The binder, an antibody Fv, covered a surface of helices, strands and loops on a bacterial HicA family toxin from a type II toxin-antitoxin system.

Target sequence: MSGHFPPLTCAEVKRILRTLGFEHRKGGSGSHEQWVKDEGGRRYKVTVDCPKAPFSPTLIASMARQAGVSKTAFYAARER

Starting design: VH: QVQLVQSGAEVKKPGSSVKVSCKASGGNFIGYAISWVRQAPGQGLEYLGWIRPIVGTTKYNEKFKGRVTITADKSTSTAYMELSSLRSEDTAVYYCAREGKGDYTDRGGAYWGQGTMVTVSS VL: DVVMTQSPLSLPVTLGQPASISCRSSQSLLDDDGDNFLYWFQQRPGQSPRRLIYKASNRDSGVPDRFSGSGSGTDFTLKISRVEAEDVGVYYCMQQFTEIATFGQGTKLEIK

In silico complex, binder last:
Amino acid sequence: MSGHFPPLTCAEVKRILRTLGFEHRKGGSGSHEQWVKDEGGRRYKVTVDCPKAPFSPTLIASMARQAGVSKTAFYAARER
Amino acid sequence: QVQLVQSGAEVKKPGSSVKVSCKASGGNFIGYAISWVRQAPGQGLEYLGWIRPIVGTTKYNEKFKGRVTITADKSTSTAYMELSSLRSEDTAVYYCAREGKGDYTDRGGAYWGQGTMVTVSS
Amino acid sequence: DVVMTQSPLSLPVTLGQPASISCRSSQSLLDDDGDNFLYWFQQRPGQSPRRLIYKASNRDSGVPDRFSGSGSGTDFTLKISRVEAEDVGVYYCMQQFTEIATFGQGTKLEIK
Repeated sequence: MSGHFPPLTCAEVKRILRTLGFEHRKGGSGSHEQWVKDEGGRRYKVTVDCPKAPFSPTLIASMARQAGVSKTAFYAARER
Repeated sequence: QVQLVQSGAEVKKPGSSVKVSCKASGGNFIGYAISWVRQAPGQGLEYLGWIRPIVGTTKYNEKFKGRVTITADKSTSTAYMELSSLRSEDTAVYYCAREGKGDYTDRGGAYWGQGTMVTVSS
Repeated sequence: DVVMTQSPLSLPVTLGQPASISCRSSQSLLDDDGDNFLYWFQQRPGQSPRRLIYKASNRDSGVPDRFSGSGSGTDFTLKISRVEAEDVGVYYCMQQFTEIATFGQGTKLEIK
């Protein structure tokens, strides 16, 4: 109830990204997973580093920015 | 199946405004941009702009400079396009389209509404 | 503004014969990941546009395999290997490399 931005697991983040229309790009560079979406003439790329899960709200805010959405919108997509 | 259903035909006087709705069903509304395209009688296709429903971010074709407003209502899965200061040259069929079919590298209008005829006449 | 130029603008074809439509952009549509943001649409008389090809060469599901797209960068082609009566309509190329898409003028395909 309080703490409306709890830490999220890697599975939760991936579910959120799928809800937002992202797909995992196979063969991404480095050890990080890249989730990609084309929208409005732009390609959004979100880096997910699952070993750092559960992700703090600060890391989630960074992922949300990469996805082109607010932190609040990112968390709301969890409920779908 | 993704479907886009638009509001009915409109007849308007010059100087007025029109607002066309586009209700999406069968898909993930917040995950994909909705774009608007028009086609004057006997003419080609002309892109108006788009909206990302989740954040309300928009981009407009500069040709329409402040006359076009695109909005979205997430609770009803409906996008809207409003064109103000109507002129006879704005007589056209107005289409909404959804970008993408779920392939992250897939842009462009994958699904189209049936079109809304807007006639501007004195 | 990215200008899209189609050729020809009118294309009469005998049934069963091939058809080819050219589309040229004023700038490259090829991105850093190797994708060409060029799309082909068919508009049958009285209908909404229908996407045939996305990203230059990928056929949408449900589109007959007689339709194919090719090209890269600035020059693109839509081919119909054997034209059928149902192929009558106007064909548009469109770029969405930039945030605001632009369309070619359209090519009207008719059976002669």

Numbering is sequential along each chain and follows no antibody scheme. The second heavy-chain binding loop lay against a nonpolar patch formed by target Leu20, Val69 and Ala73. Nearby, both chains met a target loop carrying Asp38, Glu39 and Gly40, while light-chain aspartates faced a basic cluster of target Arg25, Arg43 and Lys45. All structures and binding outcomes here were predicted by computation, and none was measured.

## Variant 1: heavy-chain Ile30

The first replacement, heavy-chain isoleucine 30 to valine, shortened a side chain that grazed target Thr19 and Arg80. The variant ranked about level with the start, which remained the working design. Valine still brushed Thr19, and the missing methyl group had probably contributed little.

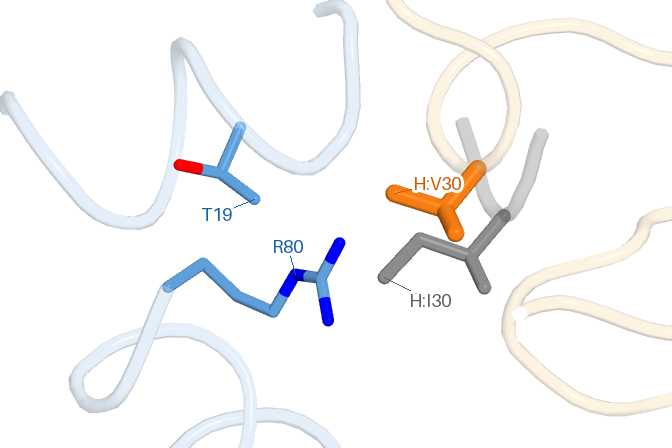
Heavy-chain isoleucine 30 to valine near target Thr19 and Arg80, with the old side chain gray, the new one orange and target residues blue. Dashes in these pictures mark polar contacts in a single prediction; the discussion ignores those that don't recur across predictions.

## Variant 2: heavy-chain Val55

Heavy-chain valine 55 to methionine changed a residue resting against target Val69. This variant came out ahead in the prediction and became the working design. Methionine kept the Val69 contact and also reached target Ser70, suggesting that a longer, flexible side chain covered the edge of the nonpolar patch more fully.

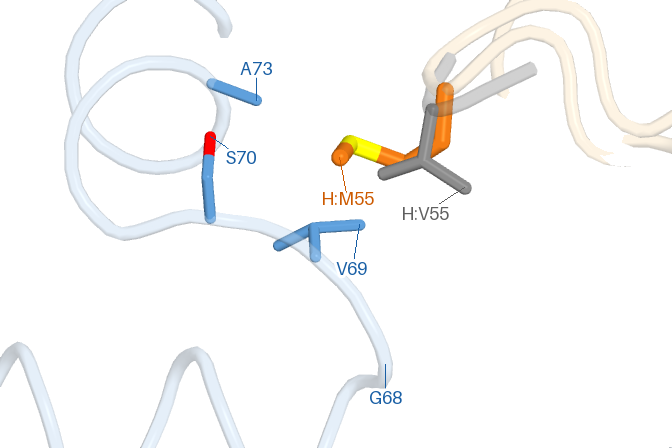
Heavy-chain valine 55 to methionine, with target Gly68, Val69, Ser70 and Ala73.

## Variant 3: heavy-chain Trp50

Heavy-chain tryptophan 50 to arginine removed an aromatic ring that lay against target Gly40. The variant ranked far lower and was dropped. It could not be placed reliably on the target. Glycine leaves its backbone exposed to a flat ring, and flexible, charged arginine was probably a poor substitute for that surface.

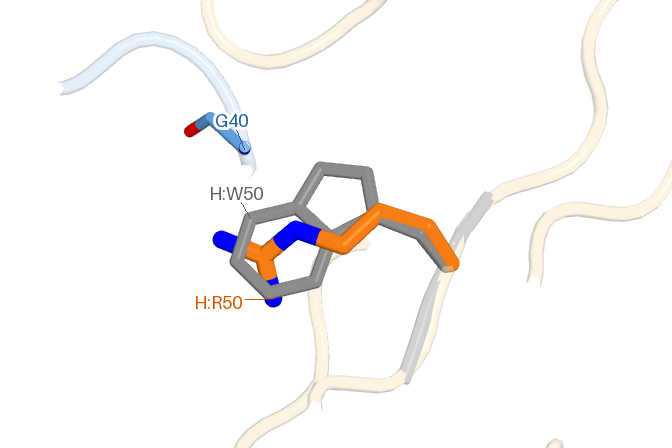
Heavy-chain tryptophan 50 to arginine, overlaid on the earlier design's pose beside target Gly40.

## Variant 4: heavy-chain Ile30

Heavy-chain isoleucine 30 to tyrosine enlarged a residue that now leaned on target Thr19. The ranking hardly moved, and isoleucine stayed. Tyrosine met target Leu20 instead, while heavy-chain Arg107 gained a salt bridge to target Asp38 and a hydrogen bond to the target Gly41 backbone. These additions brought no clear advantage, and position 30 appeared tolerant of size.

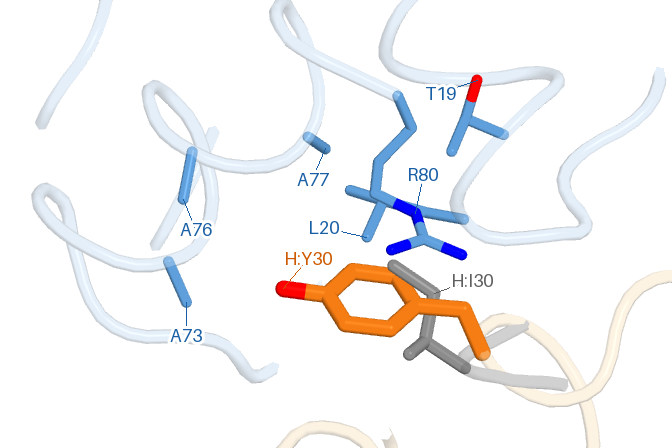
Heavy-chain isoleucine 30 to tyrosine, with target Thr19, Leu20, Ala73, Ala76, Ala77 and Arg80.

## Variant 5: light-chain Phe37

Light-chain phenylalanine 37 to tyrosine added a hydroxyl to a ring touching target Asp38. The variant came out roughly even and was not adopted. Tyrosine preserved that contact and formed a hydrogen bond to target Arg43, which may only have repaid the cost of taking both groups away from water.

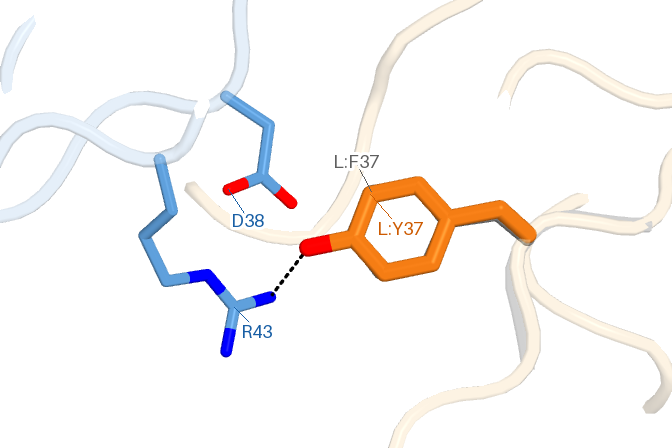
Light-chain phenylalanine 37 to tyrosine, with target Asp38 and Arg43.

## Variant 6: heavy-chain Met55

Heavy-chain methionine 55 to alanine cut back the side chain spanning target Val69 and Ser70. It ranked lower, so methionine was retained. Alanine made only a glancing contact with target Gly68. Together with the valine comparison, this suggested that the position rewarded nonpolar reach.

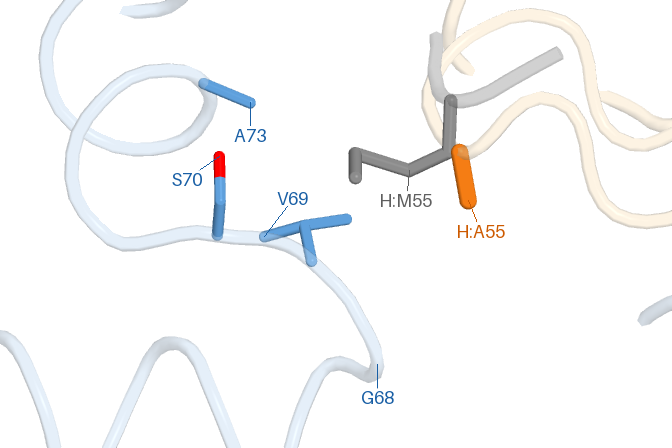
Heavy-chain methionine 55 to alanine, with target Gly68, Val69, Ser70 and Ala73.

## Variant 7: heavy-chain Ile54 and Asp103

Two heavy-chain replacements came together: isoleucine 54 to valine and aspartate 103 to valine. The isoleucine had touched target Leu20, Val69 and Ala73, while the aspartate sat near another negative charge, target Glu23. The pair ranked higher, and both entered the working design.

Val54 kept close contact only with target Val69, and Val103 made a backbone hydrogen bond to target Glu23. Relief of charge repulsion was a plausible explanation, but neither replacement was tested alone, so neither could be given the credit.

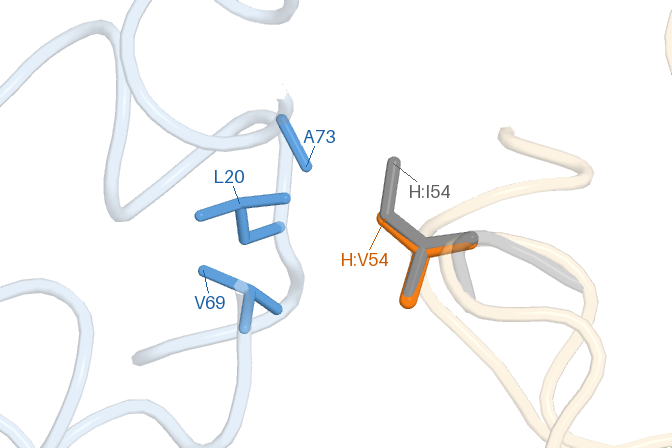
Heavy-chain isoleucine 54 to valine, with target Leu20, Val69 and Ala73.

## Variant 8: heavy-chain Gly31

Heavy-chain glycine 31 to leucine added a side chain where the backbone formed a hydrogen bond to target Lys37. The prediction put this variant far behind, and glycine stayed. No dependable bound arrangement emerged. Leucine may have crowded the target or disfavored a backbone shape that glycine adopts easily.

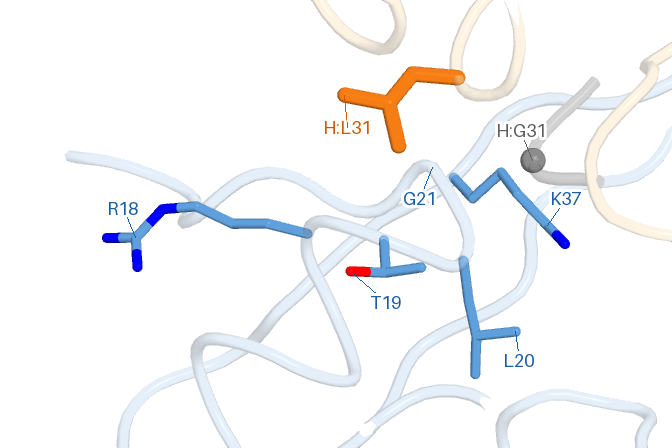
Heavy-chain glycine 31 to leucine, with target Arg18, Thr19, Leu20, Gly21 and Lys37.

## Variant 9: light-chain Asp35

Light-chain aspartate 35 to threonine neutralized a residue that formed a salt bridge with target Arg43. The variant ranked far lower and was set aside. Threonine scarcely reached Arg43, and the antibody shifted on the target. The charge pair had probably helped position the light chain over the basic cluster.

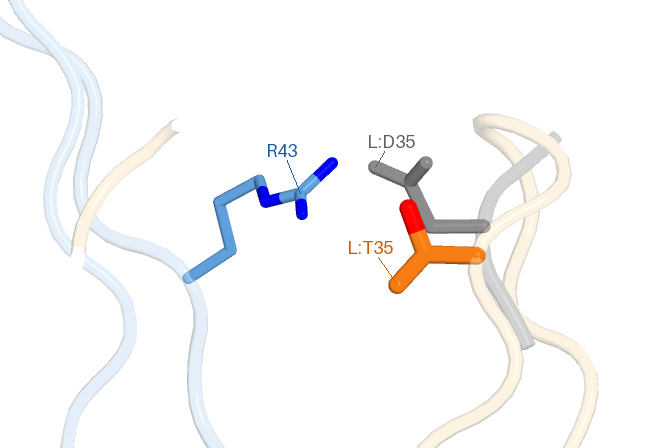
Light-chain aspartate 35 to threonine, with target Arg43.

## Variant 10: light-chain Phe37

Light-chain phenylalanine 37 to threonine exchanged the ring against target Asp38 for a small polar group. This replacement came out ahead and was carried forward. Threonine itself had no consistent contact with the target, but heavy-chain Lys101 now met target Asp38, and heavy-chain Val103 settled against target Val36 and Asp38. Removing the ring, which tyrosine had preserved, may have made room for the third heavy-chain loop to fit more closely.

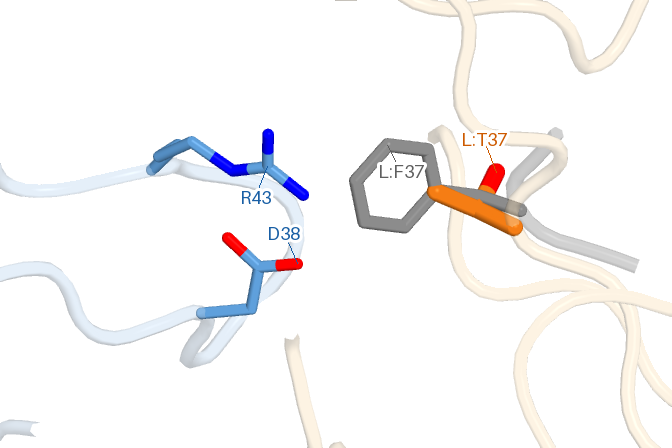
Light-chain phenylalanine 37 to threonine, with target Asp38 and Arg43.

## Variant 11: heavy-chain Arg52 and light-chain Asp35

This variant combined heavy-chain arginine 52 to isoleucine with light-chain aspartate 35 to glycine. The arginine, though near positively charged target Lys37, lay against target Glu39 in a salt bridge and formed hydrogen bonds to target Tyr44 and the Gly68 backbone. The aspartate paired with target Arg43.

The combination fell far behind, leaving the working design unchanged. Its placement on the target was uncertain. Losing salt bridges from both chains was a likely cause, although the two effects could not be separated.

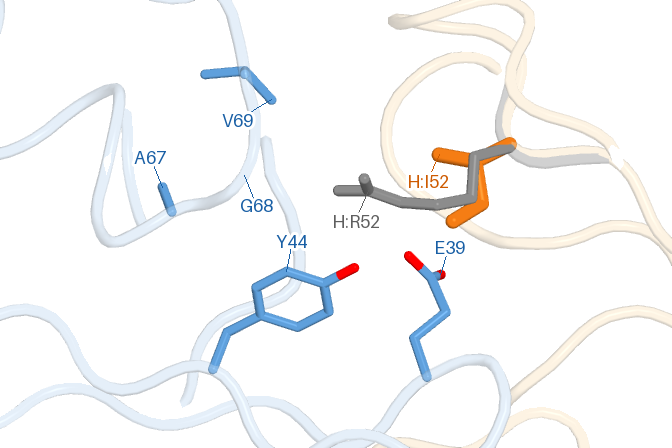
Heavy-chain arginine 52 to isoleucine, overlaid on the earlier design's pose with target Glu39, Tyr44, Ala67, Gly68 and Val69.

## Variant 12: heavy-chain Arg52

Heavy-chain arginine 52 to histidine changed only the residue linking target Glu39, Tyr44 and Gly68. It ranked far lower and was not kept. The model offered no trustworthy complex to inspect, but histidine, shorter and mostly neutral, probably could not supply arginine's reach or charge.

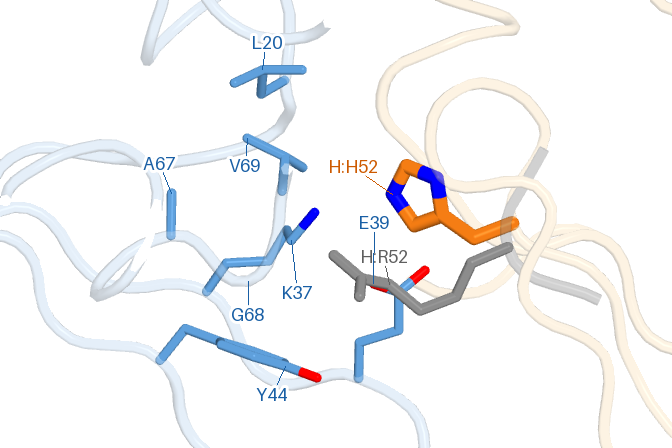
Heavy-chain arginine 52 to histidine, with target Leu20, Lys37, Glu39, Tyr44, Ala67, Gly68 and Val69.

## Variant 13: heavy-chain Val54

Heavy-chain valine 54 to serine put a hydroxyl where the side chain had rested on target Val69. Serine came out far behind, so valine remained. The new residue only skimmed target Leu20, Val69 and Ala73. Heavy-chain Lys101 and Val103 lost contact with target Asp38, and Val103 also left target Arg43, although heavy-chain Asn28 and Arg52 gained hydrogen bonds to the target backbone. Unlike isoleucine and valine, serine was probably too small and polar for this patch.

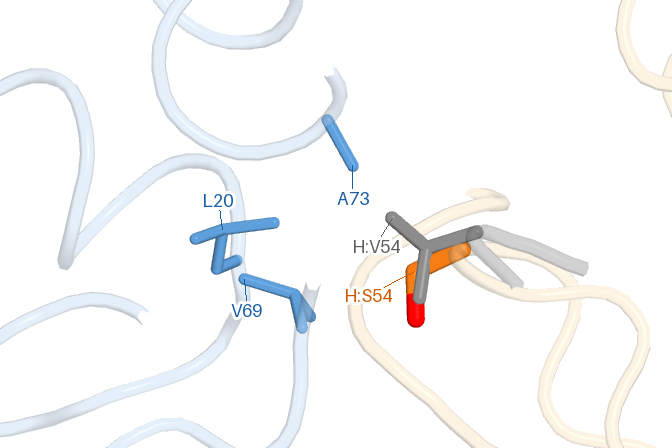
Heavy-chain valine 54 to serine, with target Leu20, Val69 and Ala73.

## Variant 14: heavy-chain Gly31

Heavy-chain glycine 31 to glutamate introduced a negative charge at the residue whose backbone bonded to target Lys37. The variant ranked far lower and was discarded. No reliable binding geometry was found. Since leucine had fared similarly, limited space or backbone shape seemed to matter more than any attraction to the lysine.

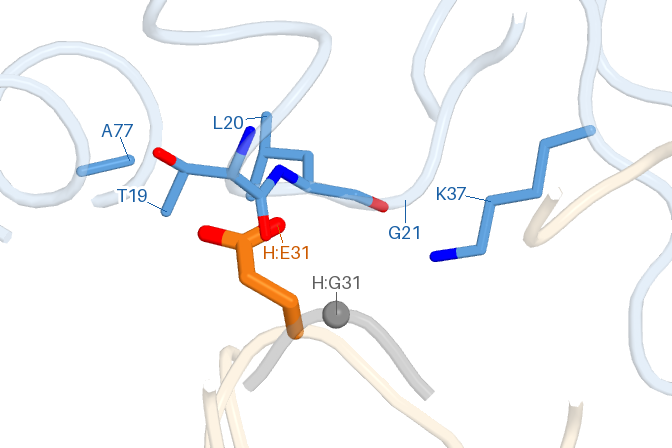
Heavy-chain glycine 31 to glutamate, overlaid on the earlier design's pose with target Thr19, Leu20, Gly21, Lys37 and Ala77.

## Variant 15: heavy-chain Arg52

Heavy-chain arginine 52 to asparagine substituted a short, neutral amide for the group engaging target Glu39, Tyr44 and Gly68. It came out far behind in the prediction, and arginine stayed. Asparagine touched Glu39 and formed a hydrogen bond to it, but lacked the salt bridge and the other links. Heavy-chain Trp50 gained contact with Glu39, whereas heavy-chain Ala33 lost its backbone hydrogen bond there, and heavy-chain Lys101 and Val103 left target Asp38. Polarity alone was apparently insufficient.

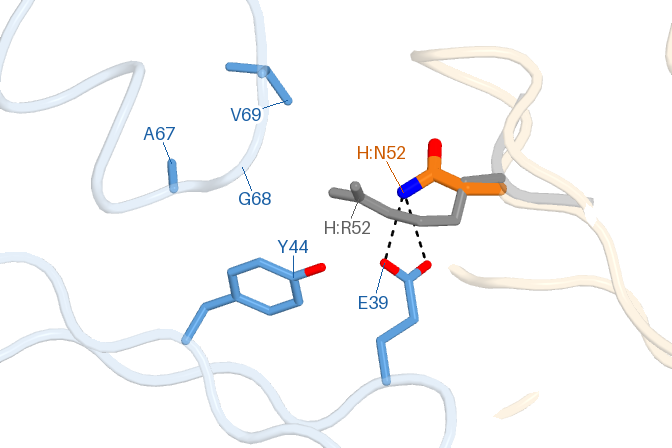
Heavy-chain arginine 52 to asparagine, with target Glu39, Tyr44, Ala67, Gly68 and Val69.

## Variant 16: light-chain Asp33

Light-chain aspartate 33 to glutamate lengthened a side chain that formed salt bridges with target Arg25, Arg43 and Lys45. The variant ranked far lower and was not adopted. Glutamate kept those bridges, so its own contacts did not explain the result. Elsewhere, heavy-chain Arg52, Glu99 and Arg107 gained contacts, but heavy-chain Lys101 lost target Asp38, and heavy-chain Val103 lost target Val36 and Asp38. The extra length may have disturbed the neighboring loop's fit.

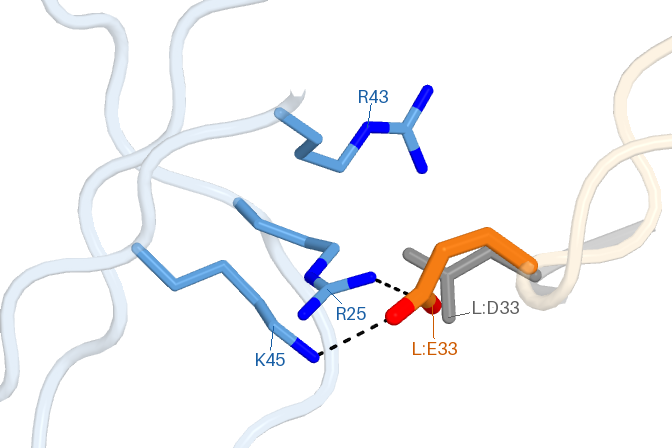
Light-chain aspartate 33 to glutamate, with target Arg25, Arg43 and Lys45.

## The resulting design

The best design was variant 10, which ranked far higher than the start and had a confidently predicted interface. It carried heavy-chain isoleucine 54 to valine, valine 55 to methionine and aspartate 103 to valine, together with light-chain phenylalanine 37 to threonine.

Final design: VH: QVQLVQSGAEVKKPGSSVKVSCKASGGNFIGYAISWVRQAPGQGLEYLGWIRPVMGTTKYNEKFKGRVTITADKSTSTAYMELSSLRSEDTAVYYCAREGKGVYTDRGGAYWGQGTMVTVSS VL: DVVMTQSPLSLPVTLGQPASISCRSSQSLLDDDGDNTLYWFQQRPGQSPRRLIYKASNRDSGVPDRFSGSGSGTDFTLKISRVEAEDVGVYYCMQQFTEIATFGQGTKLEIK

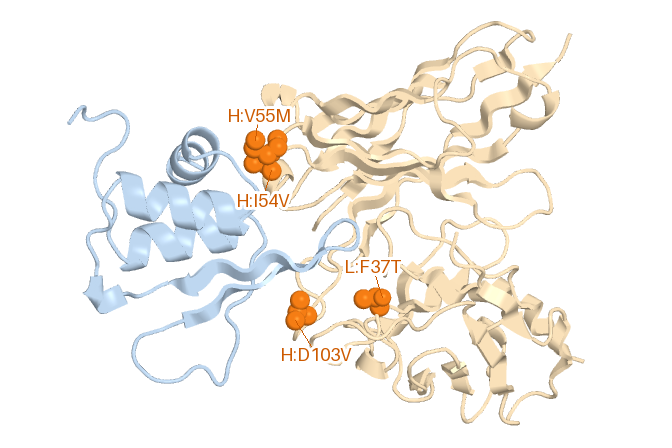
The whole final complex, with the target pale blue, the binder pale orange and side chains that differ from the start as orange spheres.

In the heavy chain, the predictions favored a flat ring at position 50 against target Gly40, and the length and charge of arginine at 52 to join target Glu39, Tyr44 and Gly68. The patch around target Val69 suited nonpolar residues at heavy-chain 54 and 55, with extra reach at 55. Glycine was preferred at heavy-chain 31, whereas position 30 tolerated several sizes. A neutral residue at heavy-chain 103, near target Glu23, was supported only as part of a pair.

In the light chain, the predictions favored aspartates at 33 and 35 facing the target's basic cluster, and the smaller threonine over an aromatic ring at 37. They argued against lengthening light-chain Asp33 or neutralizing light-chain Asp35, and against adding bulk at heavy-chain 31, replacing heavy-chain Trp50 or Arg52, or leaving the target's nonpolar patch thinly covered.